# Teaching a Nanobody to Fit a Helix and a Strand

## The target and its site

The target was a YCII-related domain-containing protein from the bacterium *Devosia* sp.; the sequence shown may be one domain of it. The binder was a nanobody, a single antibody domain that meets its target mainly through three loops, CDR1, CDR2 and CDR3. Residues are numbered sequentially along each chain.

Target sequence: MRWIAIFTNKVNTQKLREAHLQAHLEYFSAQTKITLAGSTTPHGSSASNGGVWVIKDASYEEALKICEDDPFFIAGLRQRIDLFEYKVAPKFENAV

Starting binder sequence: EVKLVESGGGLVQPGGSLRLSCAASGSLSRFSRIGWYRQTPGKQRDLVADINIKGGIYYGDSVKGRFTISRDNTKNTVYLQMNSLKPEDTAVYYCYGQLRGGGDYWGQGTQVTVSS

Backbone model:
């Protein structure tokens, strides 16, 4: 099963994010099931407001655990995790 | 089916303390995060503090160092200890829980008034 995880951060958490960024990068880089990872930034802002992961070959419970074991989540940075089953159009199956 | 019930609000002098309680109708492990918002008339609800399923805690800047959030998983209750209260802390305080499977739940609110 493939999942898309959409992360929304709490407002005014730039210091908290900076404090945990290195651990966060090391964490998701070690996750073999994460096939895409990136941060989001609102138009007109210089600060990240969240991010997106794509997770392959996982149950819902496994995908959720991958998200909840993230140092950013553990530190309380995330306002919200939206975890959806993600079906990819045939042309793009090898991109994620 | 999910219920959140606040208690512990009231009138208190500046510099005083109150402890709010939020009793959940089921296990706290159902929530991705649970905590407290507050609202003054004519304004949006502001996040005061929350605690997530992994124990990560957030405090709003205006309450950091004065308020403490905690939980008791055996009583399915979340607490907000409010110390060094100021008139600007006057608000309706709402318990809020976000379910791990999705869904947002709010208590009915409890009034906190800080006045001499």
């Amino acid at each position: 099963m493939r999942w898309i995880a959409i992360f929304t951060n709490k407002v005014n958490t730039q210091k908290l994010r900076e404090a945990h960024l290195q651990a966060h990068l090391e964490y998701f880089s070690a996750q073999t099931k994460i096939t895409l990872a990136g941060s989001t930034t609102p138009h007109g802002s210089s600060a990240s407001n969240g991010g997106v992961w794509v997770i392959k070959d996982a149950s819902y419970e496994e995908a959720l655990k991958i998200c909840e074991d993230d140092p950013f989540f553990i530190a309380g940075l995330r306002q919200r995790i939206d975890l959806f089953e993600y079906k990819v159009a045939p042309k793009f199956e090898n991109a994620v | 089916e999910v219920k959140l019930v606040e208690s512990g609000g009231g009138l208190v002098q500046p510099g005083g303390s109150l402890r709010l309680s939020c009793a959940a109708s089921g296990s706290l492990s159902r929530f991705s995060r649970i905590g407290w918002y507050r609202q003054t008339p004519g304004k949006q609800r502001d996040l005061v503090a929350d605690i997530n399923i992994k124990g990560g805690i957030y405090y709003g800047d205006s309450v950091k160092g004065r308020f403490t959030i905690s939980r008791d998983n055996t009583k399915n209750t979340v607490y907000l200890q409010m110390n060094s209260l100021k008139p600007e802390d006057t608000a309706v305080y709402y318990c809020y829980g976000q379910l791990r499977g999705g869904g947002d739940y709010w208590g009915q609110g409890t009034q906190v008034t800080v006045s001499s």

The structures and the effects on binding described here all come from computation: they are a prediction model's presumably reasonable guesses, and none was measured.

The site on the target combined two kinds of surface. One was helical, with the nonpolar residues Leu64, Phe73 and Ile74 set among the acidic Glu61, Glu68 and Asp69. The other was a strand running from Gln79 to Leu83, including the positively charged Arg80. Lys10, Thr13 and Leu16 formed a further patch.

In the starting model, the binder's CDR2 covered the helical side. Its Asn52 and Ile53 met target Phe73, its Lys54 paired with target Asp69, and its Asp50 paired with target Lys10. In CDR3, binder Arg100 formed a salt bridge, a contact between opposite charges, with target Glu68, and binder Asp104 did the same with target Arg80. Binder Arg33, in CDR1, and Gln98, in CDR3, both reached the backbone of target Gln79. Each step below changed the working design, meaning the best one found up to that point.

## CDR2 beside Lys10

The first step was a single change in CDR2, Tyr58 to Phe. In silico, the variant's affinity improved over the starting design, so Phe58 was carried forward. Tyr58 had rested against target Lys10 and Thr13; Phe58 kept both contacts and added Leu16. Phe is Tyr without the hydroxyl group, and the less polar ring probably suited the nonpolar Leu16 better.

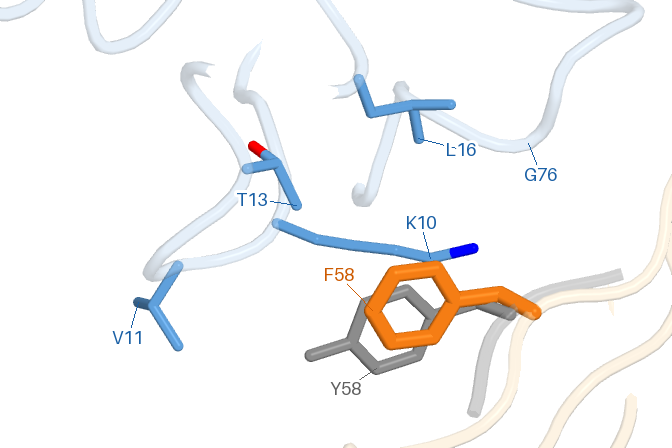
Close-up of binder Tyr58 to Phe, with the old side chain in gray, the new one in orange, and target residues Lys10, Val11, Thr13, Leu16 and Gly76 in blue. Dashes in these pictures mark polar contacts in a single prediction; some don't hold up in repeat predictions, and the text doesn't count them.

## The glycines of CDR3

The next step changed two neighbors in CDR3, Gly102 to Ser and Gly103 to Arg. Swapping in this pair left a weaker binder by prediction, and the working design stayed as it was. Neither glycine had held a steady contact. Ser102 gained a hydrogen bond from its backbone to target Arg80, but Arg103 found no steady partner, and nearby Gln98 lost its hydrogen bond to the backbone of target Gln79. That loss may account for the decline, though the two changes cannot be separated.

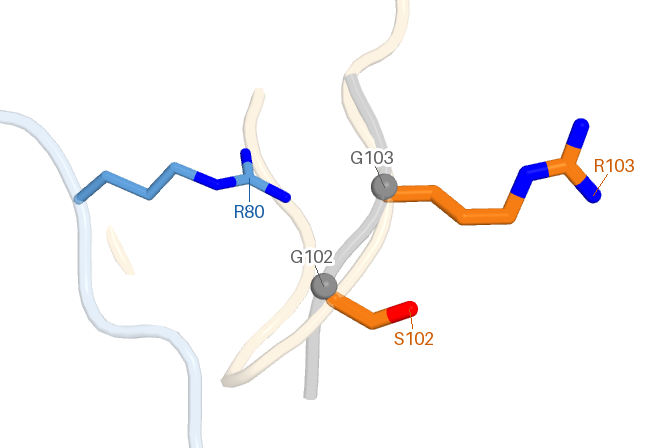
Close-up of binder Gly102 to Ser and Gly103 to Arg, with target residue Arg80.

## CDR1 beside Phe73

The third step changed Ser32 to Lys in CDR1. Predicted affinity for the target was greatly reduced, and the change was dropped. Ser32 had only brushed target Phe73. With Lys32 the model gave no reliable placement of the binder, so there were no new contacts to interpret. A long, charged side chain is a poor match for an aromatic ring like Phe73, which may be part of the reason.

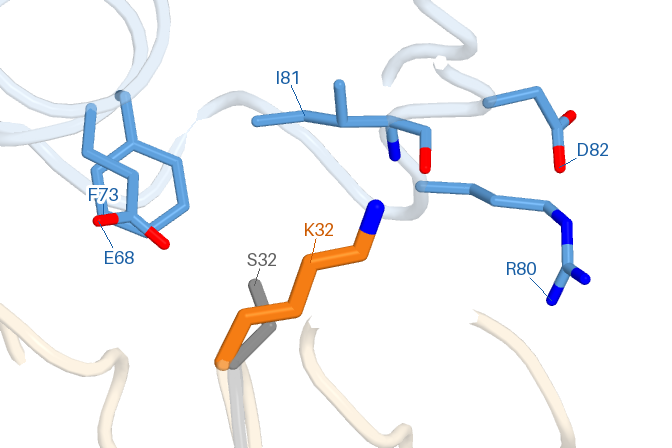
Close-up of binder Ser32 to Lys, with the variant laid onto the earlier design's pose, near target residues Glu68, Phe73, Arg80, Ile81 and Asp82.

Three changes then came together: Ser32 to Arg, Phe58 back to Tyr, and Arg100 to Asn in CDR3. The triple variant was predicted to engage the target far less strongly than the working design, which was kept. Arg100 had rested on target Leu64 and formed a salt bridge with Glu68. Asn carries no charge, so it could not have replaced that salt bridge, a likely contributor to the loss. The binding mode was again uncertain, and the share of each change is unknown.

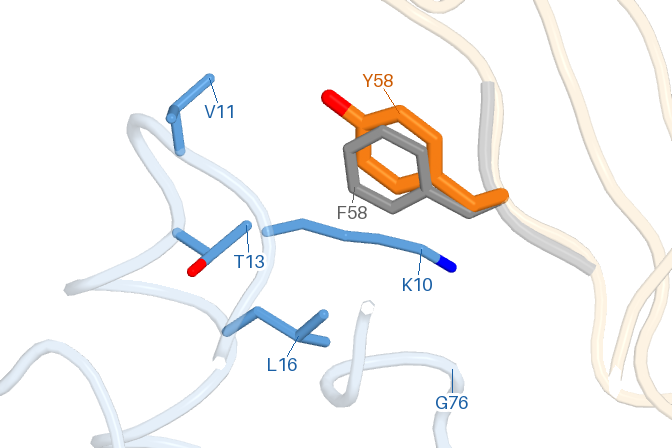
Close-up of binder Phe58 to Tyr, with the variant laid onto the earlier design's pose, near target residues Lys10, Val11, Thr13, Leu16 and Gly76.

## Position 54 and the acidic helix

This step paired Lys54 to His in CDR2 with Tyr96 to Trp in CDR3. The predicted change in binding was a large decrease, and neither change was kept. Lys54 had lain across target Glu68, Asp69, Phe73 and Ile74, with a salt bridge to Asp69, while Tyr96 had no steady contact. The variant's pose could not be trusted, and the pair alone does not show which change did the harm.

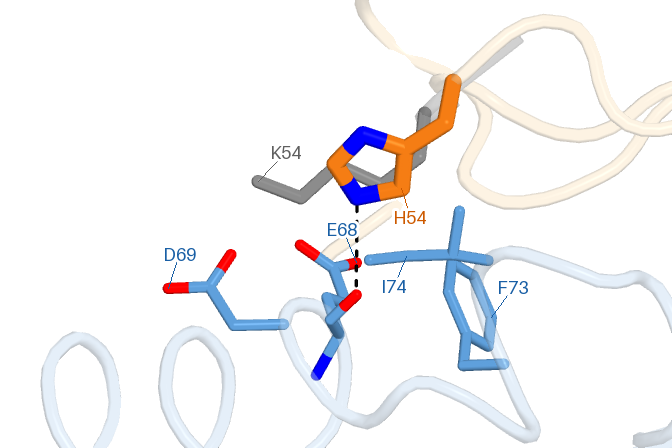
Close-up of binder Lys54 to His, with target residues Glu68, Asp69, Phe73 and Ile74.

Next, Lys54 to His was made by itself. In silico, the variant's affinity again fell far below that of the working design, so Lys54 remained. This isolated the change: in this setting, His54 was enough to cause a large predicted loss. His is usually uncharged or only partly charged at neutral pH, so a weaker attraction to target Asp69 is a reasonable explanation, although no dependable pose was available to check it.

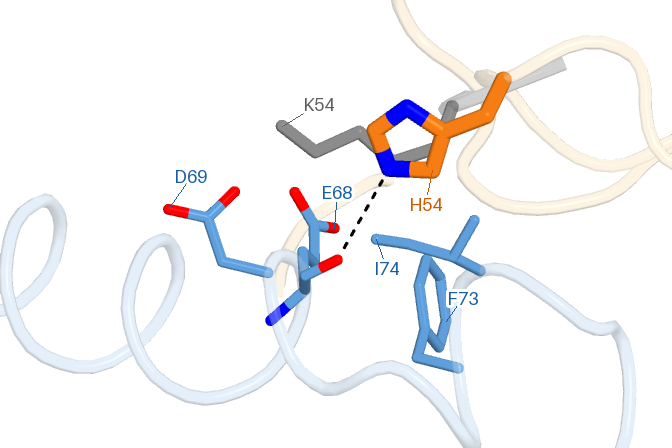
Close-up of the single change of binder Lys54 to His, with target residues Glu68, Asp69, Phe73 and Ile74.

## CDR3 beside Gln79

Tyr96 to Trp was then combined with Gly102 to Ser. Swapping in both made for a much weaker binder by prediction, and the working design stood. Trp96 only grazed target Gln79, and Ser102 made no steady contact. Elsewhere, binder Gln98 lost its hydrogen bond to the backbone of Gln79. Binder Arg33 gained one to the backbone of target Arg78, and binder Tyr37 gained one to Gln79, but Arg33 also came close to target Lys10. Repulsion between those two positive charges may have contributed.

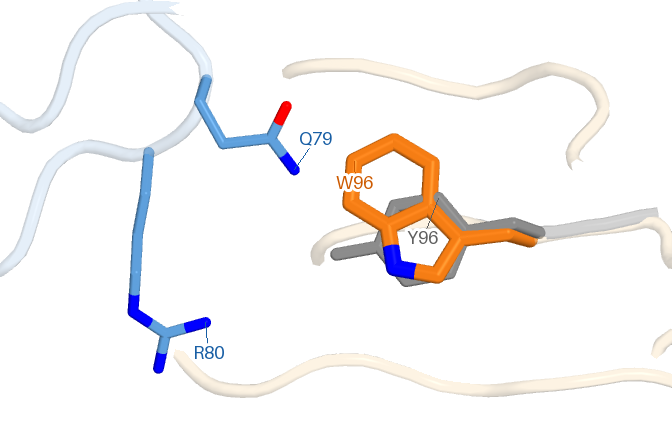
Close-up of binder Tyr96 to Trp, with target residues Gln79 and Arg80.

## CDR1 and CDR2 around Phe73

Three changes were made at once here: Arg33 to Asn in CDR1, and Ile53 to Leu and Gly56 to Val in CDR2. Predicted affinity for the target improved, and all three were carried forward. Asn33 made hydrogen bonds to the backbone of target Arg78 and Gln79, where Arg33 had reached only Gln79. Leu53 kept its contact with Phe73 and added Glu68, while Val56 lightly touched Ile74, Ala75 and Gly76. Ser32 now rested on Phe73, and Gln98 switched its hydrogen bond from the Gln79 backbone to Arg80. The added nonpolar surface near Phe73 and Ile74 plausibly helped, but the gain belongs to the trio.

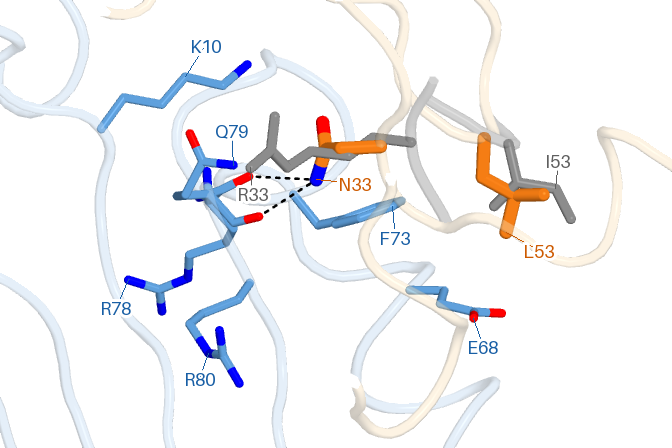
Close-up of binder Arg33 to Asn and Ile53 to Leu, with target residues Lys10, Glu68, Phe73, Arg78, Gln79 and Arg80.

On this new background, Lys54 to His was made again, now with Gln98 to Val in CDR3. The double variant was predicted to engage the target more strongly than the working design, and both changes were kept. His54 gave up the salt bridge with target Asp69 but formed a hydrogen bond to the backbone of Glu68 and stayed against Phe73 and Ile74. Val98 lost the hydrogen bond to Arg80 yet still rested on it, and binder Asp104 now leaned on Arg80 too. The new hydrogen bond may partly repay the lost salt bridge. The contacts do not settle why His54 was acceptable here and not before.

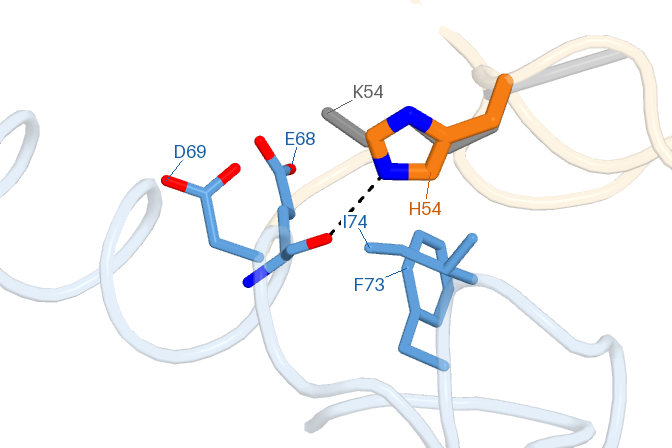
Close-up of binder Lys54 to His, with target residues Glu68, Asp69, Phe73 and Ile74.

## CDR3 along the strand

By now, binder Gly101 and Gly102 were joined to the target strand by backbone-to-backbone hydrogen bonds, with Leu83 and Ile81 respectively. The next step changed Gly101 to Trp. The predicted change in binding was a large decrease, and Gly101 was retained. Trp101 rested on target Tyr60, but both backbone hydrogen bonds disappeared. The bulk of Trp probably kept the loop from lying along the strand as before.

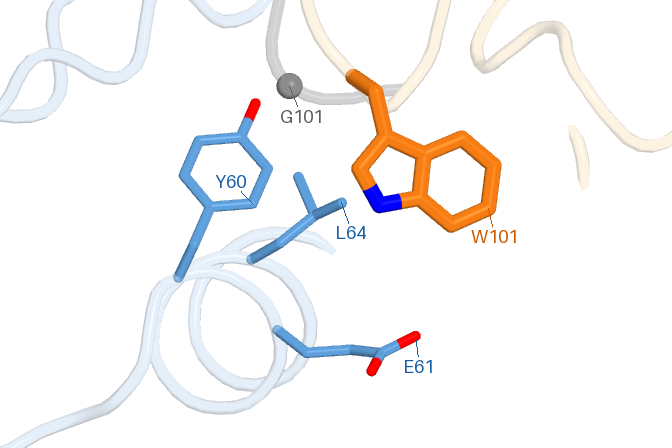
Close-up of binder Gly101 to Trp, with the old binder laid onto the new pose, near target residues Tyr60, Glu61 and Leu64.

Tyr96 to Gln followed, also as a single change. In silico, the variant's affinity was on par with that of the working design, which was left unchanged. Tyr96 had been hydrogen-bonded to target Arg80; Gln96 made no steady contact, and Asn33 lost its hydrogen bond to the backbone of Arg78. Those two hydrogen bonds may therefore have counted for little, since no new contact appeared to offset them.

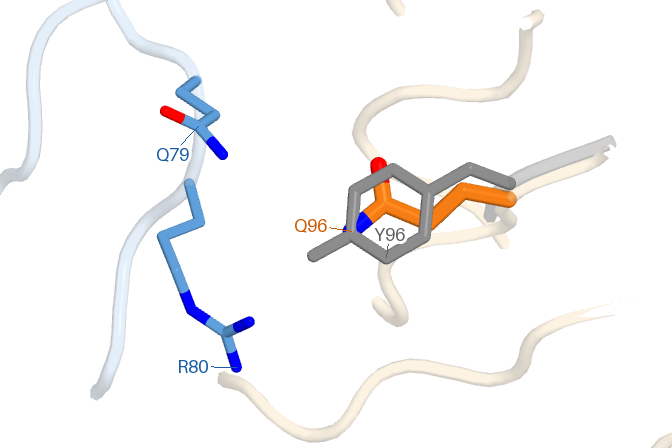
Close-up of binder Tyr96 to Gln, with target residues Gln79 and Arg80.

The following step combined His54 to Tyr, Val98 to Asn and Gly103 to Arg. Swapping in all three gave a weaker binder by prediction, and none was adopted. Tyr54 reproduced the contacts of His54, and Asn98 still rested on target Arg80. Arg103, however, lost the light touch Gly103 had made on Arg80 and Asp82, and Asp104 no longer leaned on Arg80. A second positive charge near Arg80 is a plausible problem, but the step does not isolate it.

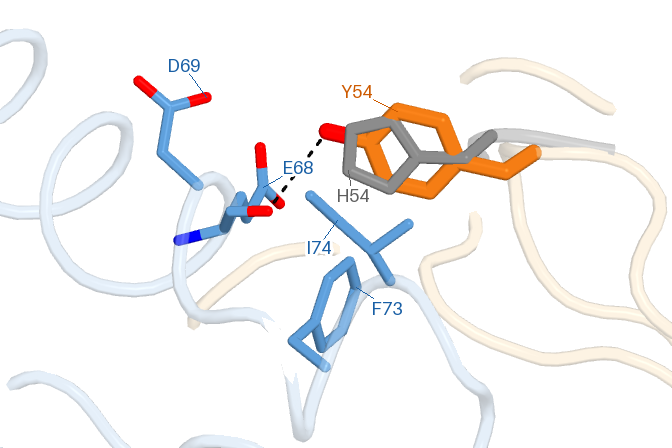
Close-up of binder His54 to Tyr, with target residues Glu68, Asp69, Phe73 and Ile74.

Gly102 to Leu was then tried alone. Predicted affinity for the target was reduced, and Gly102 stayed. Leu102 only skimmed target Tyr60. The backbone hydrogen bonds to Ile81 and Leu83 were both lost, as was that of Asn33 to the backbone of Arg78. Losing the pairing with the strand is the likeliest reason, with the larger side chain probably disturbing the loop.

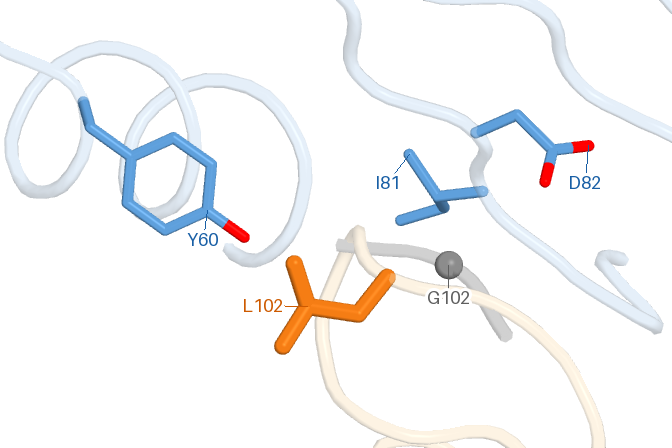
Close-up of binder Gly102 to Leu, with target residues Tyr60, Ile81 and Asp82.

## CDR2, CDR1 and the charged pairs

Two CDR2 residues changed next, His54 to Phe and Phe58 to Thr. The variant was predicted to engage the target far less strongly than the working design, which was kept. Phe54 has no polar group in its side chain to replace His54's hydrogen bond to the backbone of target Glu68, and Thr58 is much smaller than the ring that had covered Lys10, Thr13 and Leu16. Either could explain the loss, but the model offered no firm pose.

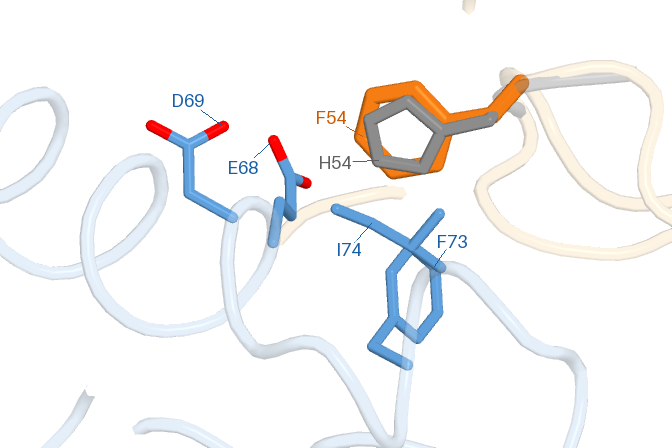
Close-up of binder His54 to Phe, with the variant laid onto the earlier design's pose, near target residues Glu68, Asp69, Phe73 and Ile74.

Ser32 to Asn was then paired with Phe58 to Ile. The predicted change in binding was another large decrease, and both original residues remained. Ser32 had rested on target Phe73, and Phe58 on the Lys10 patch. Ile is nonpolar like Phe but lacks its flat ring, so lost aromatic contact may have mattered. With the placement unclear and two changes involved, that remains tentative.

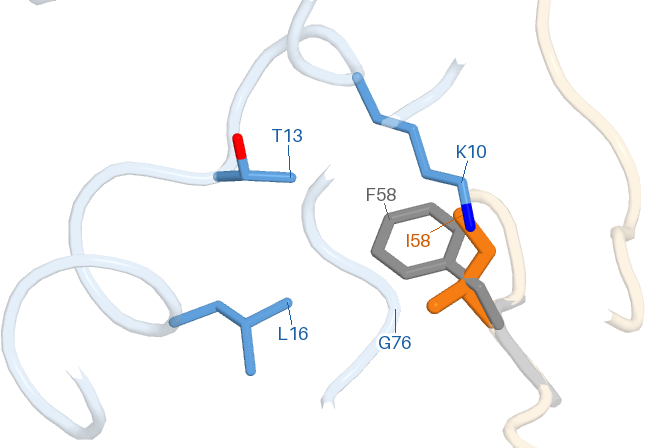
Close-up of binder Phe58 to Ile, with the variant laid onto the earlier design's pose, near target residues Lys10, Thr13, Leu16 and Gly76.

Asp50 to Thr and Arg100 to Val came next. In silico, the variant's affinity dropped far below that of the working design, and the pair was rejected. Asp50 had formed a salt bridge with target Lys10, and Arg100 one with target Glu68. Thr and Val are uncharged and could keep neither, which probably explains much of the loss, even without a dependable pose.

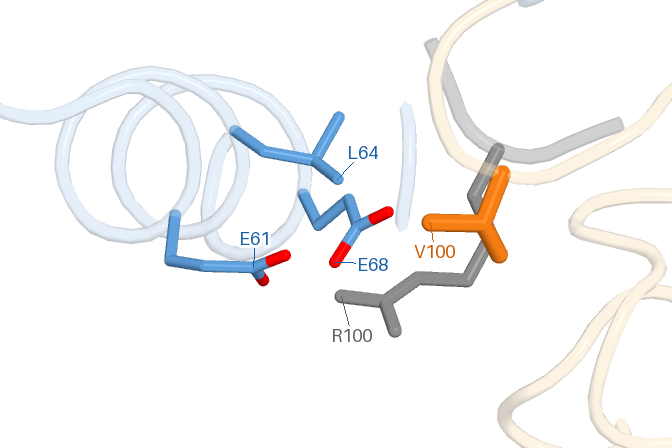
Close-up of binder Arg100 to Val, with the variant laid onto the earlier design's pose, near target residues Glu61, Leu64 and Glu68.

Another triple change followed: Ser32 to Gly, Asn33 to Asp and Asp50 to Leu. Swapping it in produced a far weaker binder by prediction, and the working design held. Leu50 could not form the salt bridge with target Lys10, a likely part of the cost. Asn33 had been hydrogen-bonded to the backbone of Arg78 and Gln79, but without a settled pose, the effect of Asp33 could not be read.

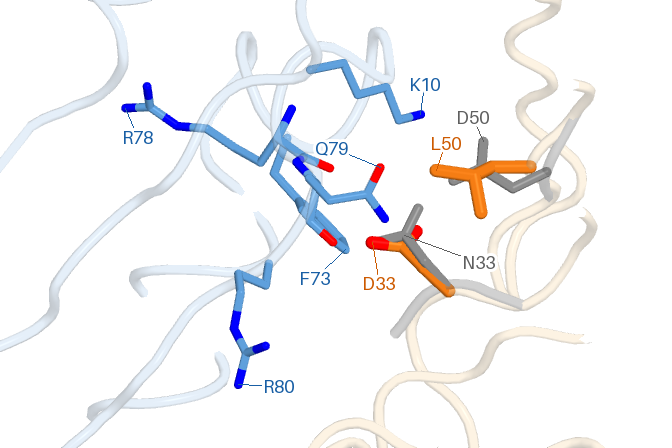
Close-up of binder Asn33 to Asp and Asp50 to Leu, with the variant laid onto the earlier design's pose, near target residues Lys10, Phe73, Arg78, Gln79 and Arg80.

## CDR2 and CDR3 together

His54 to Tyr was next combined with Gly102 to Tyr. Predicted affinity for the target was essentially unchanged, so the working design was not replaced. Tyr54 kept the contacts of His54, added Glu68 to the surface it covered, and gained a hydrogen bond to Asp69. Tyr102 lost the backbone hydrogen bond to Ile81 but rested on Asp82 and Phe84. These gains and losses may roughly have cancelled.

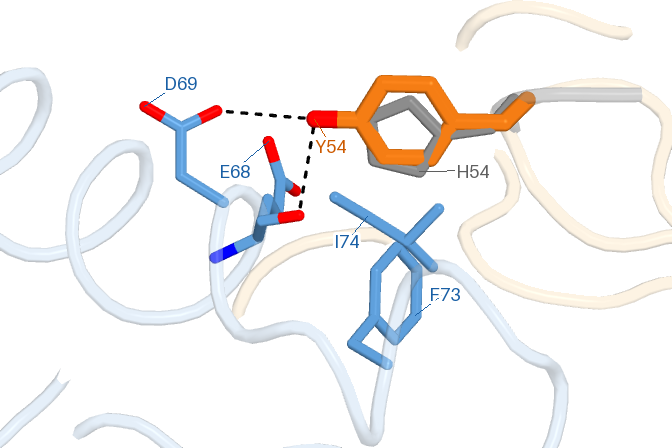
Close-up of binder His54 to Tyr, with target residues Glu68, Asp69, Phe73 and Ile74.

One more step changed Gly102 to Ser and Asp104 to Gly. The double variant was predicted to engage the target less strongly than the working design, and it was not kept. Ser102 lightly touched Arg80, Ile81 and Asp82 but lost the backbone hydrogen bond to Ile81. Gly104 has no side chain to form Asp104's salt bridge with target Arg80, a probable cause of the decline. Arg100 gained a backbone hydrogen bond to Tyr60, evidently too little to compensate.

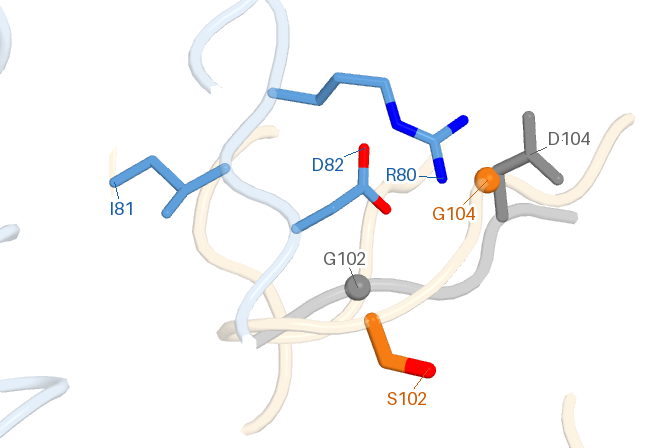
Close-up of binder Gly102 to Ser and Asp104 to Gly, with target residues Arg80, Ile81 and Asp82.

The best design overall was therefore the one that had gained His54 and Val98. It differed from the start by Asn33, Leu53, His54, Val56, Phe58 and Val98, and its predicted binding was far better.

Final binder sequence: EVKLVESGGGLVQPGGSLRLSCAASGSLSRFSNIGWYRQTPGKQRDLVADINLHGVIFYGDSVKGRFTISRDNTKNTVYLQMNSLKPEDTAVYYCYGVLRGGGDYWGQGTQVTVSS

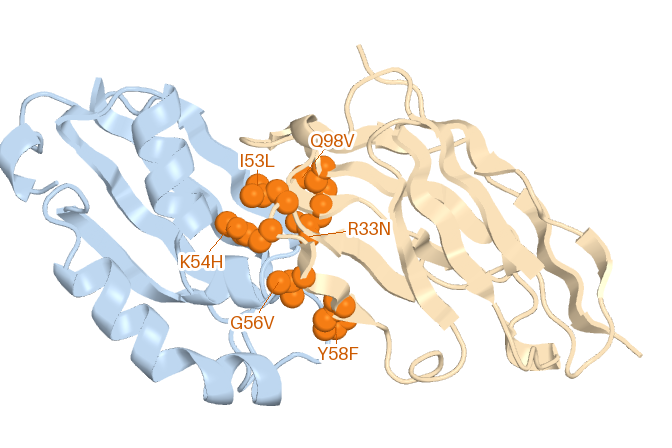
The whole final complex, with the target in pale blue, the binder in pale orange, and the side chains that differ from the start shown as orange spheres.

## What this target wants from a binder

The predictions favor a binder that places an aromatic, nonpolar side chain at position 58, against target Lys10, Thr13 and Leu16. Phe did better than Tyr when tested alone; Thr and Ile appeared only in combinations that fared badly.

They also favor keeping opposite charges paired: binder Asp50 with target Lys10, Arg100 with Glu68, and Asp104 with Arg80. Every variant that removed one of these charges was predicted to be weaker, though always alongside other changes.

Around target Phe73, a small Ser at position 32 and a nonpolar Leu at 53 fit the best model. Lys at 32 was clearly unfavorable by itself. At 33, Asn could reach the target backbone, but its benefit was never separated from that of its companions.

Position 54 depended on its surroundings. His was harmful in the early design yet part of a later improvement, and Tyr matched the best design in one combination. A side chain that can hydrogen-bond near Glu68 while covering Phe73 and Ile74 seems a sensible choice.

Along the strand, the predictions favor Gly at 101 and 102, where the loop's backbone can pair with Leu83 and Ile81. Trp at 101 and Leu at 102 were each unfavorable alone, although Tyr at 102 was tolerated beside Tyr54. Val at 98 suited the best design, and position 96 accepted Gln without a predicted cost. Arg at 103, close to target Arg80, is best avoided, with the caution that it was never tested alone.